Design review of a minibinder against tRNA(Met) cytidine acetate ligase

The target is tRNA(Met) cytidine acetate ligase from Bacilli, possibly a single domain of it: MLQAVGIVSEYNPFHNGHLYMLKQAKQATGADVTVAIMSGNWLQRGEPAAYDKWQRTKAALQGGVDLVIELPEFSAVQPSHLFSKGAVDLAAKVKCQWLAFGAEHPQMDYQVLTDHQPENPADFKKFDRPYASVFQDFLFNETGIRLNQPNDILGFGYAKANAEAGNPLALVPIQRMGSQHDATRISHASRIASATAIRQAVIEHDLAAADRVVPTGTTTMLKNDQMLTWQDFWPFLRFELVENPIEKLHQIYQMTEGIEYRLKRAAIKAESFTEFLHLVKTKRYTYTRIQRLCTYVLLHAASHDMLQTATYVRLLGFNTMGQRYLNQIKGHLDVPLITKVTDDVVADTIQMDFRGGMLTQMINGLSQDYYRHPIIVE

The starting design is a 70-residue helical minibinder: SDKEEADFLLWDFMEDNVDKMEELETEEFESDEARERVKKYYEKEYDKKLKKVIELINNGKYEEAIKLLR

Folding the sequences together gives this model.
């Protein structure tokens, strides 16, 4: 029986840090198969993926990932704890034995949540204390610091979601390499850089710098495919904000405290997404929260659209090992495996993914759902 | 429930702090010393609020924790 390790990622783009993670995950677990649970066309921080999900799937498979499934947009474009919940749910659905993730403090005992589970199962696996307070006390006792690292927050979100699901996954934290010095620039001396630094290098037309820090498949993508940015979507966002009445904007997921008035006023004045974002920015809202709101506006996302649990697994691609694993698990999936999109699938199942894909298609001209088949590498 | 909402909002608060620190790294300041002074201020405010919220939660005062986090 083939055993799989799940890895949650956006691959925006796939780079040497992801390749390192892939290798370390296999070494730490002895897994036969790597399964990427990958965000689709819209990302956790409320941004369009710089390359569409199919382009990123191809690069990931060429980098050595064995199987790629799509994290639904209603999980992908969320705060970290909801993102983590969706990712853990999918990893369990596809029968992963482990979930590997980058951590700033990989020595932390992520099993702390299992020690604090209620003894009474009728309590529906609720914790005796709010999980965040347990986590903060544990982090302080183990490290002497309070939580201030993004991957540690995400890792503990995985631990919470895993415990709530009855611990279907073994959690495998892996040490992050070089990330704190990867702001927006690629170091001449390093073969690892952040996705943000790589995207900036592409914007500046410095493919030579990007090539030093990514595998060949990613270099090919950076060279041949159109990079997407929020500016490409700005005319659509502006149209939606200007033309929809406040009452309709208020119905958008997470549209609270009257921010819709500020969004509309800024959209009338701004001539670019960057200018718009600066006009909207307040001390109460981070850029990330504003960007997620903008994404929800484009998706026409109400709370019921975004507050879902996946009822499907969407296959994006695989290699030979991924295919063997998929054949092993197909008969044991509790939900449909979607390999081909039909009108019924769009109508009944993948509505949010489809909405996100249509936006991408309006910019790059490439269908994201209809007429797409899993990418097969090898 | 208030317990679940407090937990949810506390997770959001922790993520917002990470995002805020990142914003301060990219924001224009007169000097690196000025940036560090502002970062220290926000770190202290975060620590104070986090401590208060955790105390409220540990004492079962979820409505008060929720109000503080909003």
């Amino acid at each position: 029986m083939l055993q799989a390790v799940g890895i949650v990622s956006e691959y925006n783009p796939f780079h040497n840090g992801h390749l390192y993670m892939l290798k370390q995950a296999k070494q730490a677990t002895g897994a036969d198969v790597t399964v990427a649970i990958m965000s689709g066309n819209w990302l956790q921080r409320g941004e369009p993926a710089a390359y569409d999900k199919w382009q990123r799937t191809k690069a990931a498979l060429q980098g050595g990932v064995d199987l790629v499934i799509e994290l639904p947009e209603f999980s992908a474009v969320q705060p970290s704890h909801l993102f983590s919940k969706g990712a853990v749910d999918l990893a369990a659905k596809v029968k992963c034995q482990w979930l590997a993730f980058g951590a700033e403090h990989p020595q932390m005992d992520y099993q702390v949540l299992t020690d604090h589970q209620p003894e009474n199962p009728a309590d529906f696996k609720k914790f005796d204390r709010p999980y965040a307070s347990v986590f903060q006390d544990f982090l302080f006792n183990e490290t002497g610091i309070r939580l201030n690292q993004p991957n540690d927050i995400l890792g503990f979100g995985y631990a919470k979601a895993n415990a709530e699901a009855g611990n279907p996954l073994a959690l495998v934290p892996i040490q992050r390499m070089g990330s704190q010095h990867d702001a927006t620039r690629i170091s001449h001396a390093s073969r690892i850089a952040s996705a943000t630094a790589i995207r900036q290098a592409v914007i500046e037309h410095d493919l030579a710098a990007a090539d030093r820090v990514v595998p060949t498949g990613t270099t090919t993508m950076l060279k041949n495919d159109q990079m997407l940015t929020w500016q490409d979507f700005w005319p659509f966002l502006r149209f939606e904000l200007v033309e929809n009445p406040i009452e309709k904007l208020h119905q958008i997921y997470q549209m609270t405290e009257g921010i819709e008035y500020r969004l509309k006023r800024a959209a009338i004045k701004a001539e670019s997404f960057t200018e718009f974002l600066h006009l909207v920015k307040t001390k109460r809202y981070t850029y990330t929260r504003i960007q997620r709101l903008c994404t929800y506006v484009l998706l026409h996302a109400a709370s019921h659209d975004m507050l879902q649990t996946a009822t499907y697994v969407r296959l994006l691609g695989f290699n030979t090992m991924g295919q063997r694993y998929l054949n092993q698990i197909k008969g044991h999936l509790d939900v449909p495996l979607i390999t081909k999109v039909t009108d019924d699938v769009v109508a009944d199942t993948i509505q949010m993914d489809f909405r996100g894909g249509m936006l991408t298609q309006m910019i790059n001209g490439l269908s994201q759902d209809y007429y797409r088949h899993p990418i097969i590498v090898e | 429930s208030d317990k679940e909402e407090a937990d949810f909002l506390l997770w959001d608060f922790m993520e917002d702090n990470v995002d805020k620190m990142e914003e301060l790294e990219t924001e224009e300041f007169e000097s690196d010393e000025a940036r560090e002074r502002v970062k220290k201020y926000y770190e202290k405010e975060y620590d104070k609020k986090l401590k208060k919220v955790i105390e409220l939660i540990n004492n079962g005062k979820y409505e008060e924790a929720i109000k503080l986090l909003r």

Binder helix 1 makes most of the interface. Its Trp11 sits among target His81, Ala132, Ile153, Phe156 and Lys160, while its acidic residues face target Arg45, Lys281 and Arg289. Helices 2 and 3 add contacts around target Pro130 and Gln136.

All structures and outcomes here are predictions, with no experimental measurements behind them. Each variant is built on and compared with the template, the best design up to that point.

1. I54V leaves the ranking about level. Binder Ile54, on helix 2, rests against target Gln136, which the shorter valine only grazes. Elsewhere, binder Asn58 gains a hydrogen bond to target Ser133, and binder Lys3 loses one to the target backbone. These small shifts may offset one another, and the edit is not kept.

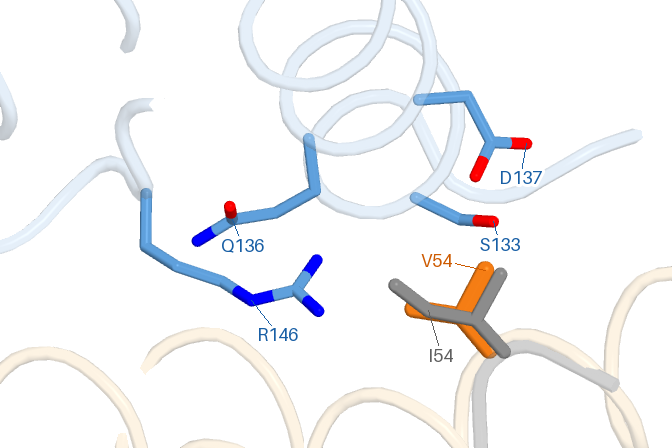
I54V beside target Ser133, Gln136 and Asp137, with the old side chain in gray, the new one in orange and target residues in blue. Dashes in these pictures mark polar contacts in a single prediction; the description keeps to bonds found in a majority of the models.

2. E23Q ranks lower and is dropped. Binder Glu23, on helix 1, forms a salt bridge with target Lys281, lies against Thr286 and Tyr287, and hydrogen-bonds to the Tyr287 backbone. Glutamine retains only a faint contact with that tyrosine. Since the two side chains are similar in size, the negative charge probably holds this part of the helix in place.

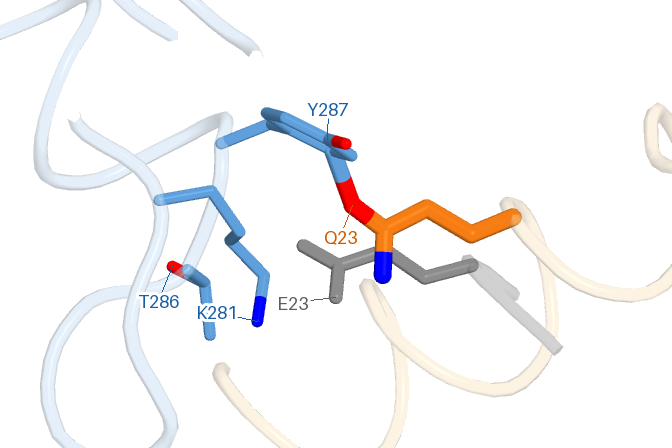
E23Q with target Lys281, Thr286 and Tyr287.

3. E15R+K20L comes out far behind in the prediction, so the template stands. On helix 1, binder Glu15 hydrogen-bonds to target Gln44 and the Ser80 backbone, while binder Lys20 sits near the like charge of target Lys281. The variant cannot be placed reliably, leaving its new contacts unknown. Replacing a hydrogen-bond acceptor with a long, positive arginine plausibly disrupts the fit to this basic surface, but neither edit is tested alone.

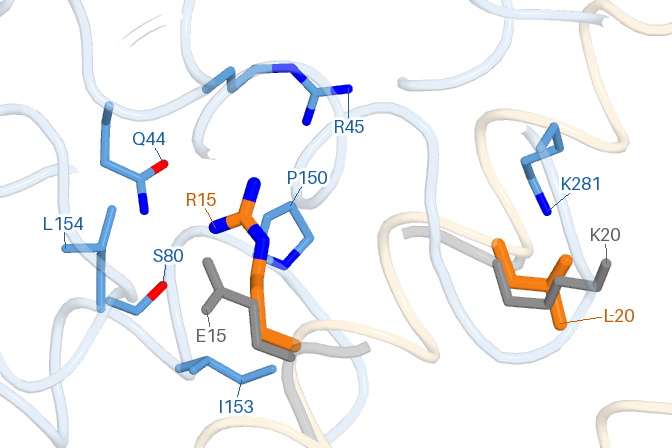
E15R+K20L with target residues including Gln44, Arg45, Ser80 and Lys281.

4. L50T is predicted to be harmless, but brings no gain and is not adopted. Binder Leu50, on helix 2, touches target Gln136 and Arg146, whereas the smaller, polar threonine reaches only Gln136. A new hydrogen bond from binder Tyr46 to that glutamine may compensate.

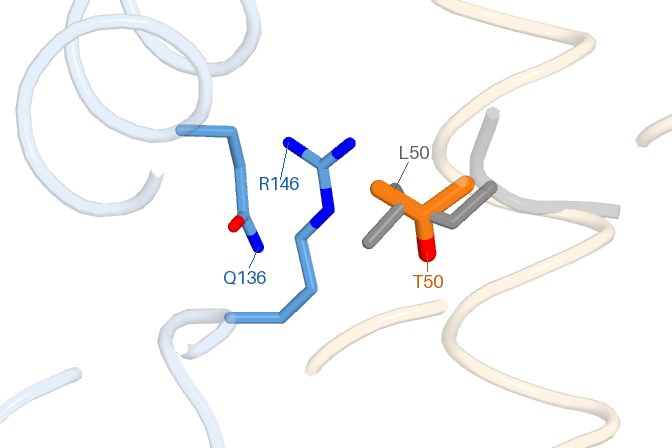
L50T with target Gln136 and Arg146.

5. F8L ranks higher and becomes the template. Binder Phe8, on helix 1, lies against target His81 and Leu82, and leucine keeps only the His81 contact. Binder Trp11 now also reaches target Phe135, while binder Val18 loses target Asn148. One reading is that a smaller neighbour lets the tryptophan settle more fully into its pocket.

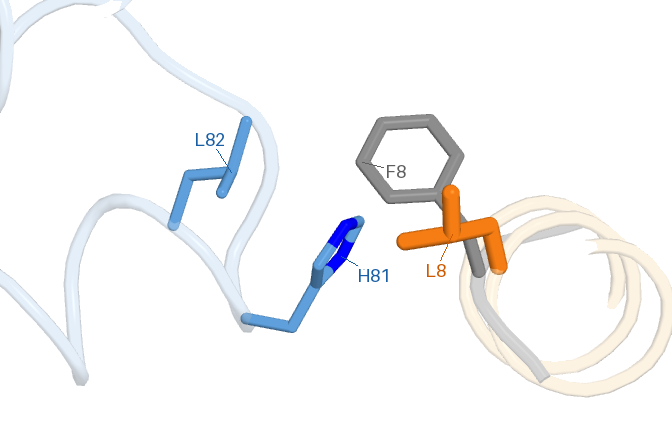
F8L with target His81 and Leu82.

6. With L8H+I57M, the design is expected to be a stronger binder, and both edits carry forward. Binder His8 keeps leucine's packing against target His81 and adds a hydrogen bond to it. On helix 2, Met57 retains isoleucine's contact with target Pro130 but not Ser133, which gains a hydrogen bond from binder Asn58. Binder Asp7 loses its salt bridge to target Lys160. A compact ring that both packs and hydrogen-bonds is an appealing explanation, though its effect cannot be separated from the methionine's.

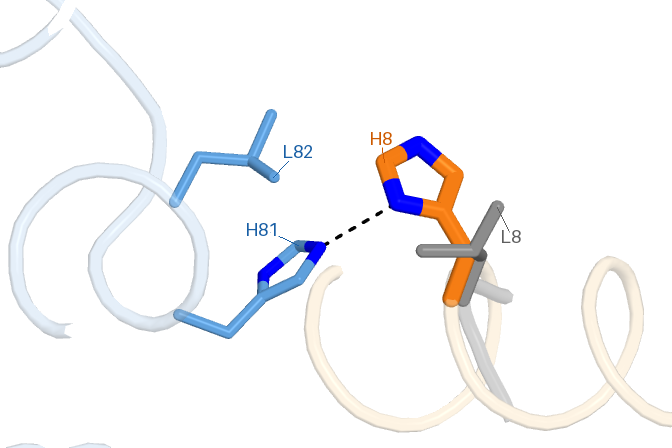
L8H with target His81 and Leu82.

7. K3E makes no appreciable difference to the ranking and is set aside. Binder Lys3, at the start of helix 1, pairs with target Asp128 and touches Pro130. Glutamate gives up both contacts and brings like charges together. Meanwhile, binder Asp7 trades its hydrogen bonds to the target backbone for a salt bridge with target Lys160, which may cushion the loss.

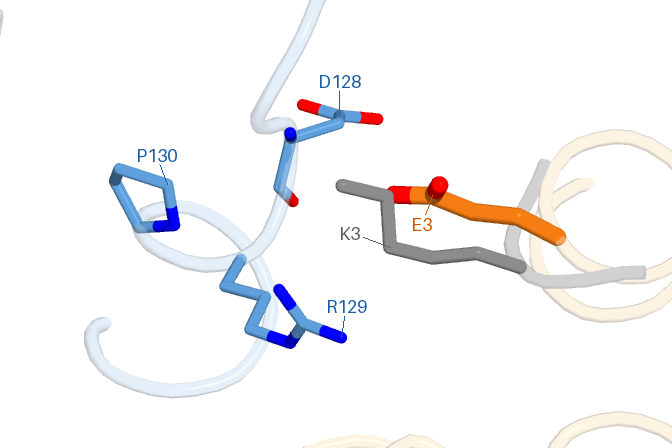
K3E with target Asp128, Arg129 and Pro130.

8. K3S+W11I+I54T ranks far worse and is discarded. Isoleucine at binder position 11 keeps part of the tryptophan's pocket but no longer reaches target Phe135, Ile153 or Gly157. Binder Ser3 loses the salt bridge to target Asp128, and binder Thr54 shifts from target Gln136 to Ser133 and Asp137. The hydrogen bond from binder His8 also disappears. An underfilled pocket is the likeliest cause, since other edits at positions 3 and 54 are tolerated, but this variant does not isolate it.

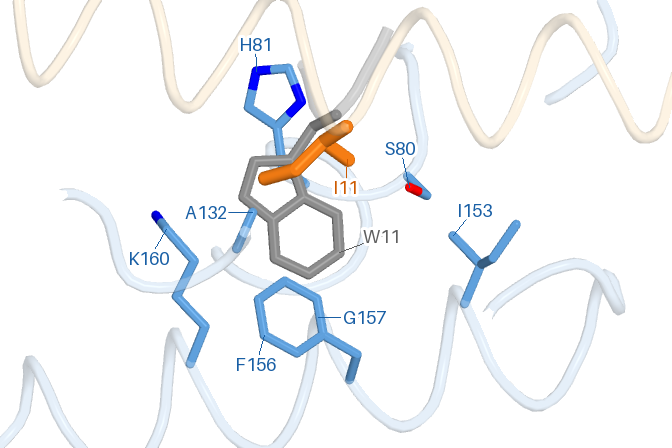
W11I with target residues including His81, Ala132, Ile153, Phe156 and Lys160.

9. Y62F ranks alongside the template, which stays in place. On binder helix 3, either ring rests on target Pro130, suggesting that the tyrosine hydroxyl adds little.

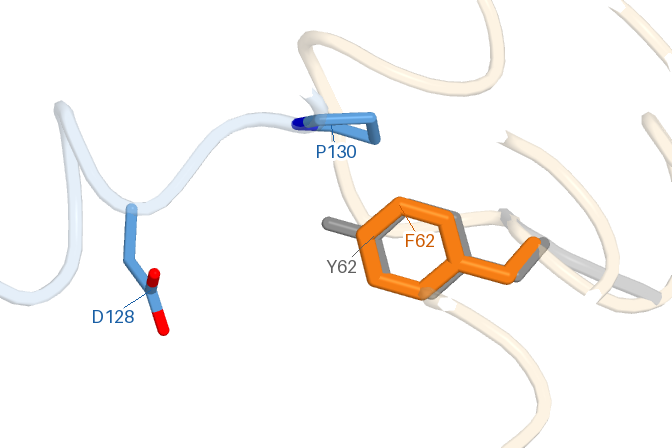
Y62F with target Asp128 and Pro130.

10. D12E+E22L+E23Q is expected to be a weaker binder and is not retained. Along helix 1, binder Asp12, Glu22 and Glu23 form salt bridges with target Arg289, Arg45 and Lys281 respectively, and none survives. Glu12 merely brushes target Pro79, Leu22 hardly reaches target Arg45, and Gln23 rests on target Tyr287. New hydrogen bonds from binder Asp19 to target Thr286 and Thr288 apparently do not make up the difference. E23Q already ranks lower alone, so the cost of the other edits is uncertain.

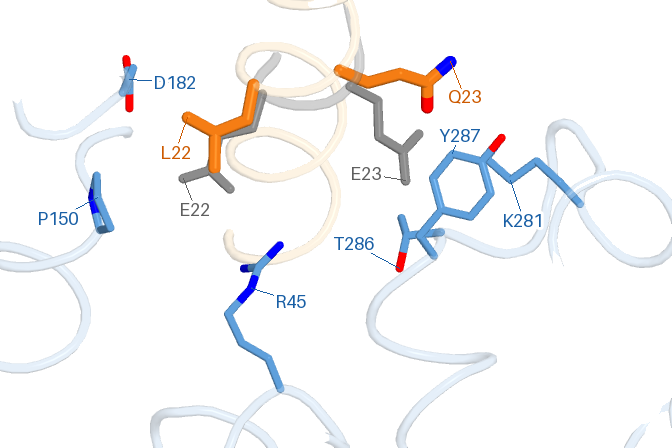
E22L+E23Q with target residues including Arg45, Lys281, Thr286 and Tyr287.

11. K3M+D19Y comes out about even in the prediction, leaving the template unchanged. On helix 1, binder Asp19 forms a salt bridge with target Arg45 and touches Thr286. Tyrosine instead spreads across target Arg45, Thr286 and Thr288 and hydrogen-bonds to Arg292. Binder Met3 loses lysine's pairing with target Asp128. The edits may cancel, or each may matter little.

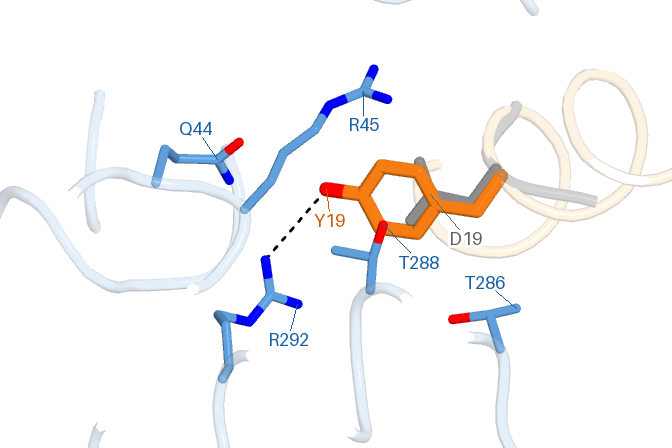
D19Y with target Gln44, Arg45, Thr286, Thr288 and Arg292.

12. For D7E+D12I+K40A the ranking holds roughly steady, and the edits are not taken up. Binder Asp7 hydrogen-bonds to the backbone of target Tyr131 and Ala132, whereas the longer glutamate only leans on Tyr131. Binder Ile12 exchanges the salt bridge with target Arg289 for nonpolar contact with Pro79, which may offset the lost polar bonds. Position 40, on binder helix 2, has no lasting target contact before or after.

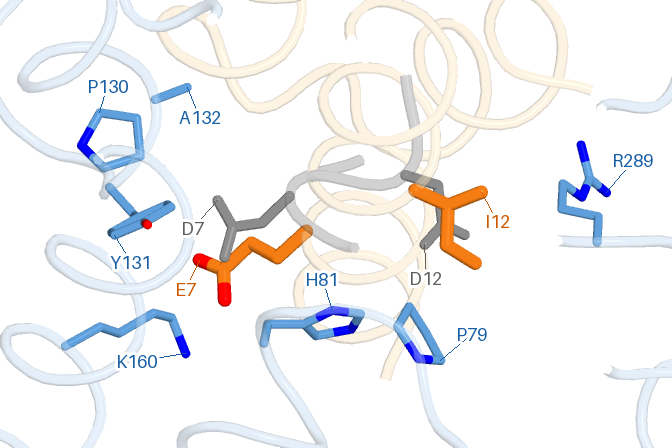
D7E+D12I with target residues including Pro79, Tyr131, Ala132 and Arg289.

13. D12I+D19Y+I54V comes out ahead in the prediction and becomes the template. In place of the aspartates' salt bridges, binder Ile12 meets target Pro79, and binder Tyr19 covers target Arg45, Thr286 and Thr288 while hydrogen-bonding to Arg292. Binder Val54 keeps the contact with target Gln136, and binder Met57 gains one with target Ser133. Each edit has appeared earlier in a variant that ranks level, so the benefit may depend on the combination. The contacts do not settle why.

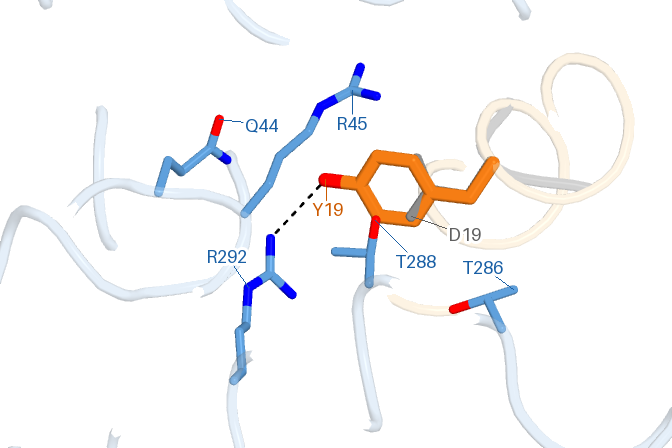
D19Y shown among target Gln44, Arg45, Thr286, Thr288 and Arg292.

The best design overall is variant 13, which carries F8H+D12I+D19Y+I54V+I57M and ranks far above the start, with a confidently predicted interface: SDKEEADHLLWIFMEDNVYKMEELETEEFESDEARERVKKYYEKEYDKKLKKVVELMNNGKYEEAIKLLR

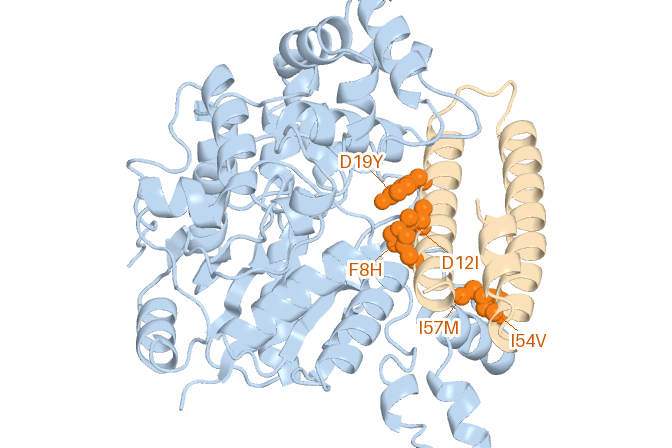
The whole final complex, with the target in pale blue, the binder in pale orange and side chains that differ from the start as orange spheres.

The predictions favor a binder whose first helix combines a filled pocket with well-placed acids. They favor a large aromatic, tryptophan, at position 11 against target Phe135, Ile153 and Phe156, with leucine or histidine rather than phenylalanine at position 8 beside target His81. Binder Glu23, facing target Lys281, is the best-supported charge. The best design also keeps Glu15 for hydrogen bonds to target Gln44 and Ser80, and Asp16 and Glu22 for salt bridges to target Arg289 and Arg45.

Not every salt bridge appears necessary: nonpolar Ile12 and aromatic Tyr19 are favored in the binder when combined with Val54. Binder positions 3, 50, 54 and 62 tolerate the single edits tried. The predictions argue against neutralizing binder Glu23 and, on evidence from combined edits only, against shrinking Trp11 or reversing the charge of Glu15.